A proline sits in the middle of this binding site, on a helical surface lined with glutamates and arginines. It belongs to a bacterial DUF3574 domain-containing protein, and the binder is a nanobody. Every structure and binding effect here is a computed best guess, not a measurement.

Target sequence: MSAGRPAAPALLLGALLAGCAPPRALPAPAPAAQGQVDDRLFFGRSISGGGAVSDEEWRAFVEEVVAPRFPDGMTVWRAEGAWRGADGRTTREPTLVLEVVHPAGAAGDSAVAAIAREYRRRFRQEAVLRVAAPVRMELYR

Starting nanobody: QVQLQESGGGLVQPGGSLRLSCAASGTTFSKSGGGWYRQAPGKERELVASIGSKDYITYAESVEGRFTISRDNVKNTLYLQMNSLKPEDTAMYYCRDFRSNSWGQGTQVTVSS

Numbering runs sequentially along each chain, not by an antibody scheme. The nanobody's framework residues Y37 and L47 rest against that proline, the target's P68, while CDR2 and CDR3 reach the charged residues around it. Each variant edits the reference, the best nanobody so far, and is compared with it.

What does T58→V do to a CDR2 threonine that hydrogen-bonds to the target's R69 and touches E118?

Prediction: Computed binding goes down, and the variant cannot be placed reliably. Valine is similar in size but lacks the hydroxyl, so R69 probably loses a polar partner.

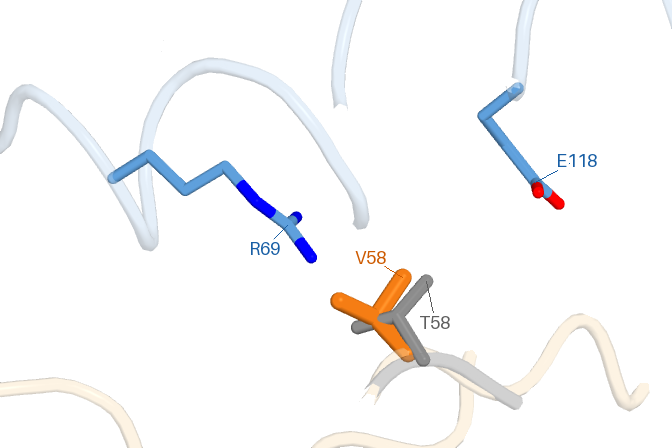
T58→V overlaid on the earlier pose near R69 and E118, with the old side chain gray, the new one orange and target residues blue. The close-ups each come from a single predicted structure, whose polar contacts are dashed; only those that persist from model to model count as bonds in the text.

In CDR3, F98 lies against the target's E64 and P68. How does F98→Y fare?

Prediction: It ranks far lower, with no dependable pose. The added hydroxyl may be costly to bury, though there are no contacts to confirm this.

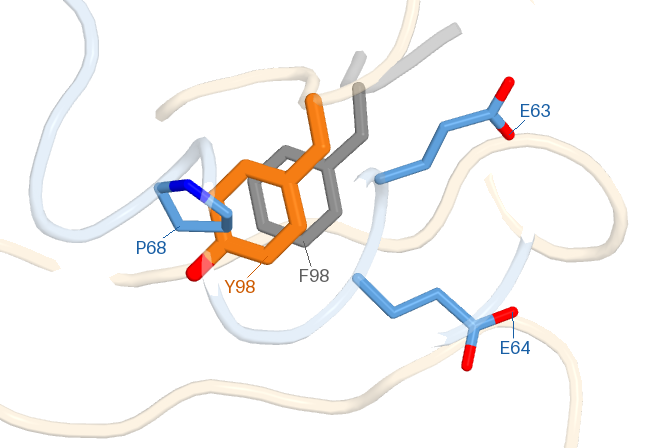
F98→Y beside target residues E63, E64 and P68.

What about S53→R in CDR2, where both side chain and backbone hydrogen-bond to the target's E64?

Prediction: The calculation favors it, and it becomes the reference. Arginine keeps the backbone bond, lies along the target's A60 and E64, and forms salt bridges with E63 and E64. A long, positive side chain seems well matched to this acidic patch.

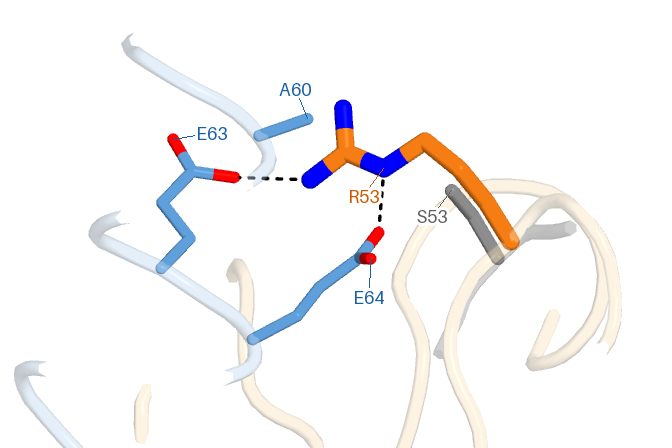
S53→R with target residues A60, E63 and E64.

What if R53→Y puts an aromatic ring in place of those salt bridges?

Prediction: Modelled affinity falls sharply, and no clear pose emerges. Tyrosine offers bulk without positive charge, suggesting that size alone is not enough here.

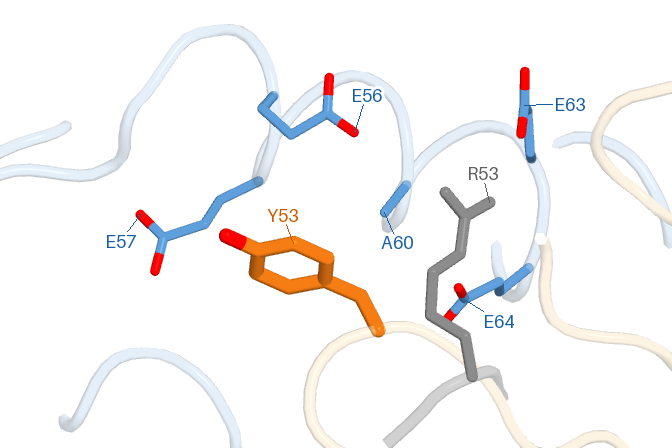
R53→Y among target residues E56, E57, A60, E63 and E64.

R96 in CDR3 only grazes the target's A67 and P68. What comes of R96→Y?

Prediction: The variant ranks lower. Tyrosine meets the target's P71 and hydrogen-bonds to its backbone, but the nanobody shifts. Its Y37, S50 and Y56 gain contacts, while R53 loses its packing on the target's A60 and E64 and its backbone bond. Those losses may outweigh the gains.

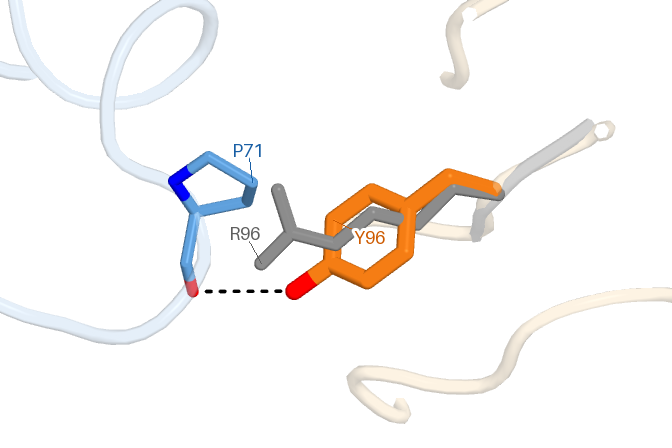
R96→Y near the target's P71, with the old binder overlaid on the new pose.

In CDR2, S50 brushes the target's E64, and Y56 leans on its R121 and R122. How does S50→D/Y56→F compare?

Prediction: The calculation strongly disfavors the pair and leaves the pose uncertain. Aspartate could repel E64, or the tyrosine hydroxyl could matter; this variant cannot separate the two.

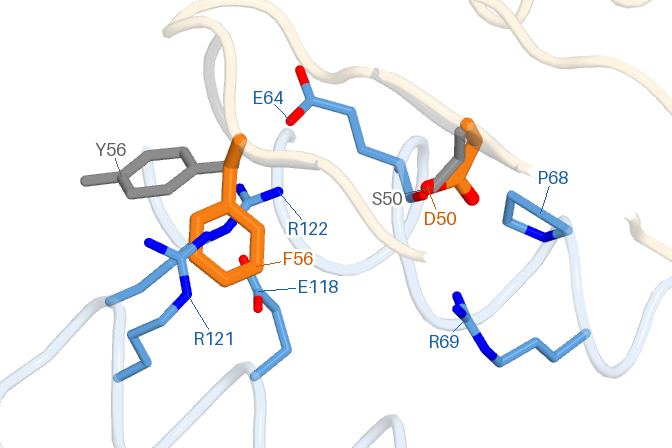
S50→D/Y56→F overlaid on the earlier pose, with target residues E64, P68, R69, E118, R121 and R122.

What happens with R53→H/F98→E, which replaces both the arginine bridging to the target's glutamates and the ring against its E64 and P68?

Prediction: Computed binding drops steeply, without a trustworthy pose. Histidine is mostly neutral, and glutamate brings negative charge toward an acidic helix, so either could be responsible.

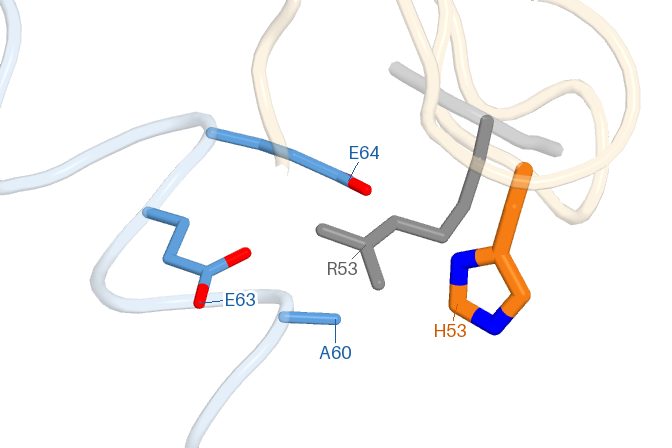
The R53→H edit with target residues A60, E63 and E64.

Nanobody T58 still contacts the target's R69 and E118. What does a negative charge, T58→D, do there?

Prediction: Expected affinity falls. Aspartate forms salt bridges with the target's R69 and R117, and the nanobody's I57 gains a backbone hydrogen bond to the target's R121. However, the new charge also sits near E118, and that repulsion plausibly costs more than the bridges return.

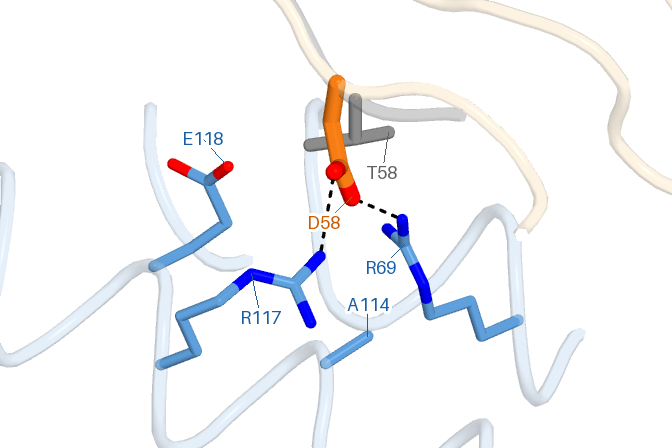
T58→D with target residues R69, A114, R117 and E118.

In CDR2, G52 hardly reaches the target's E64, and K54 has no consistent partner. Where does G52→S/K54→R land?

Prediction: It ranks higher, and both edits join R53 in the reference. S52 now rests on E64, while R54 only skims the target's A60 and E64. The pose shifts, bringing nanobody S50 onto the target's P68 and nanobody Y56 onto its E64 and V65. R53 keeps just its bridge to the target's E63. The gain may come from this reseating, and neither edit can claim it alone.

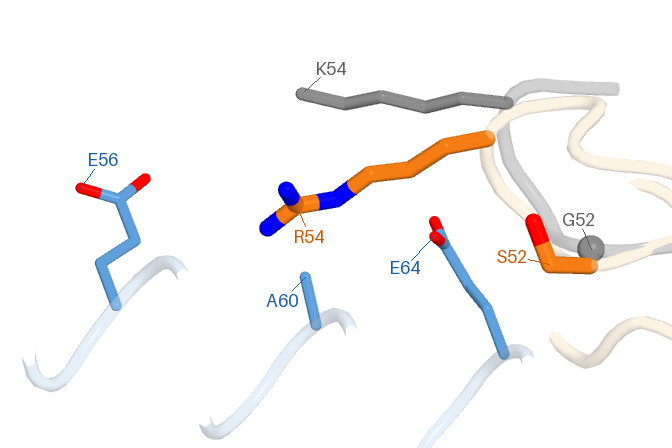
G52→S/K54→R near target residues E56, A60 and E64, with the old binder overlaid on the new pose.

With R53 now engaging only the target's E63, what is the effect of R53→A?

Prediction: Computed binding declines. Alanine makes no lasting contact, which suggests the salt bridge still contributes in the new pose.

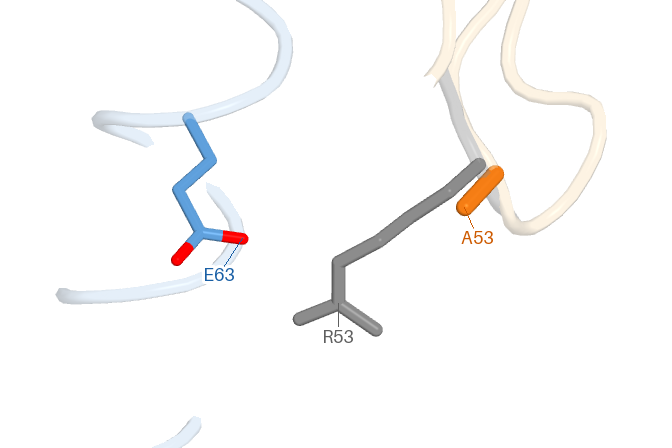
R53→A opposite the target's E63.

How does T58→D behave in this reference, where the threonine hydrogen-bonds to the target's R69?

Prediction: Modelled affinity is about unchanged. Aspartate forms a salt bridge with R69, while the nanobody's Y59 loses its backbone bond to that residue, perhaps an even trade. The close approach to the target's E118 is absent this time, which may explain the milder result. The reference keeps threonine.

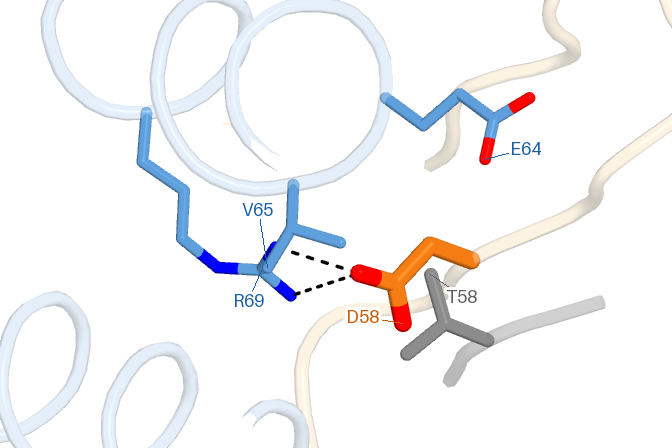
T58→D with target residues E64, V65 and R69.

R53 pairs with the target's E63, and R54 sits at the fringe of its A60 and E64. What follows from restoring the starting residues with R53→S/R54→K?

Prediction: The variant ranks far lower. The pose moves, and neither residue holds a contact. Losing the bridge probably contributes, as with alanine, and S52 evidently cannot sustain the improvement by itself.

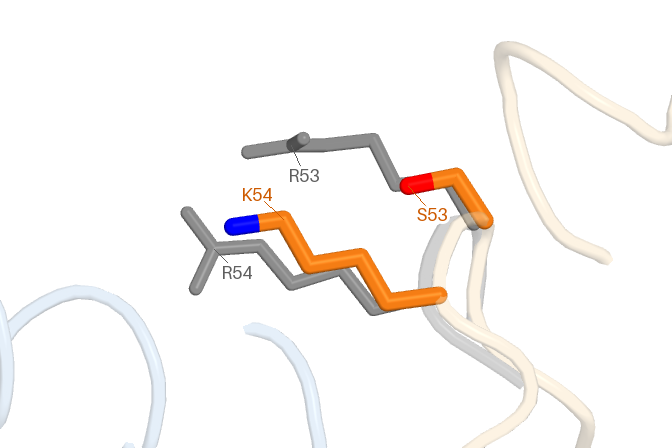
R53→S/R54→K, with the old binder overlaid on the new pose.

In CDR3, R96 now rests on the target's P71, and F98 on its P68. How does R96→S/F98→L do?

Prediction: It is disfavored by the calculation. Leucine still covers P68, but serine loses touch with the target. The nanobody's N101 and W103 take up contact with P71, while its Y56 leaves the target's V65 and its Y59 loses the backbone bond to the target's R69. Smaller CDR3 side chains may thus loosen CDR2, though neither edit is isolated.

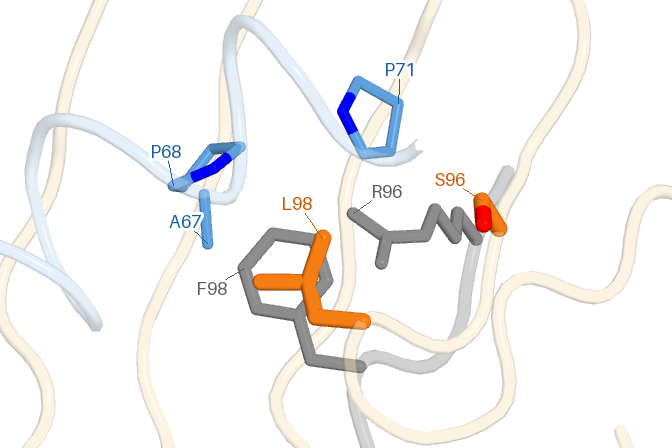
R96→S/F98→L with target residues A67, P68 and P71.

Nanobody Y56 spans the target's E64, V65 and R122 and hydrogen-bonds to E118. What does Y56→H change?

Prediction: Computed binding goes down. Histidine retains only the E64 contact, its smaller ring apparently too short to link both target helices.

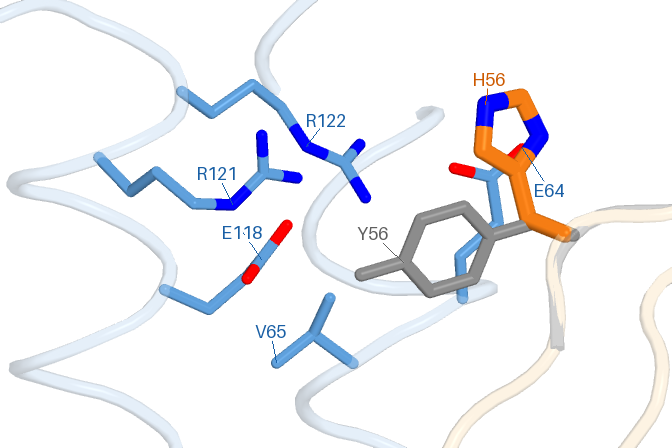
Y56→H among target residues E64, V65, E118, R121 and R122.

And S50→Y, which puts a large ring where a serine meets the target's P68?

Prediction: Expected affinity falls, although tyrosine touches the target's E64 as well as P68. The contacts do not explain the loss; crowding is one possibility.

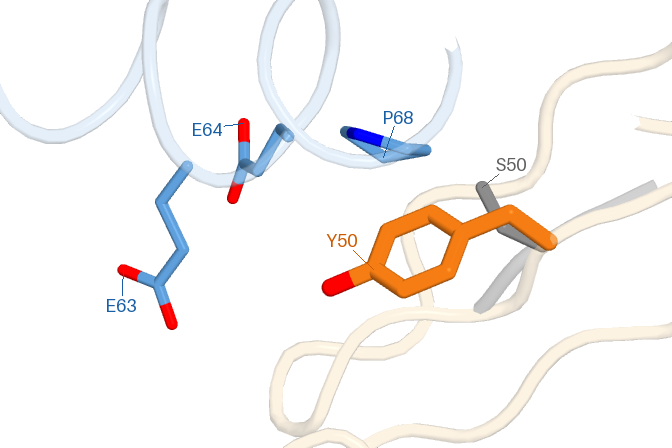
S50→Y with target residues E63, E64 and P68.

The best design overall carries G52→S/S53→R/K54→R. It ranks far above the starting nanobody, and its interface is predicted with moderate confidence.

Final nanobody: QVQLQESGGGLVQPGGSLRLSCAASGTTFSKSGGGWYRQAPGKERELVASISRRDYITYAESVEGRFTISRDNVKNTLYLQMNSLKPEDTAMYYCRDFRSNSWGQGTQVTVSS

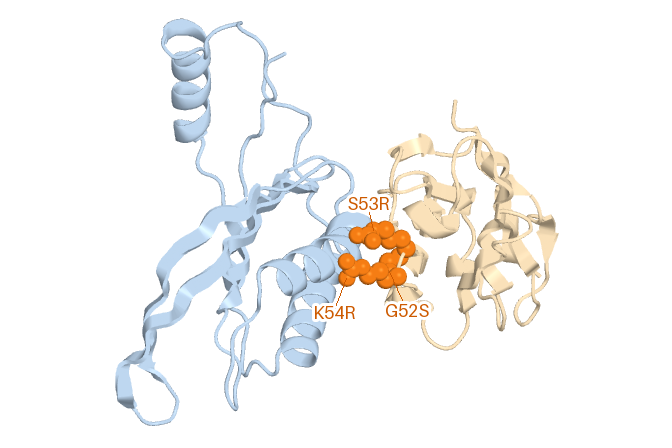
The final complex, with the target pale blue, the binder pale orange and the G52→S/S53→R/K54→R side chains as orange spheres.

The predictions favor a binder that surrounds the target's P68 and brings positive charge to the acidic patch beside it. On the nanobody, Y37, L47, a small S50 and F98 enclose the proline, while R96 rests on the target's P71. The clearest preference is arginine at 53, facing the target's E63, with serine at 52 and arginine at 54 favored as a pair. Position 56 does best with tyrosine, long enough to span both helices, and 58 with a polar partner for the target's R69, such as threonine.

The calculations disfavor removing the charge at nanobody position 53, shortening 56, or putting tyrosine at 50, 96 or 98. They also suggest keeping acidic side chains away from the target's E64 and E118. Extra contacts alone are a poor guide, since several variants gain them and still rank lower.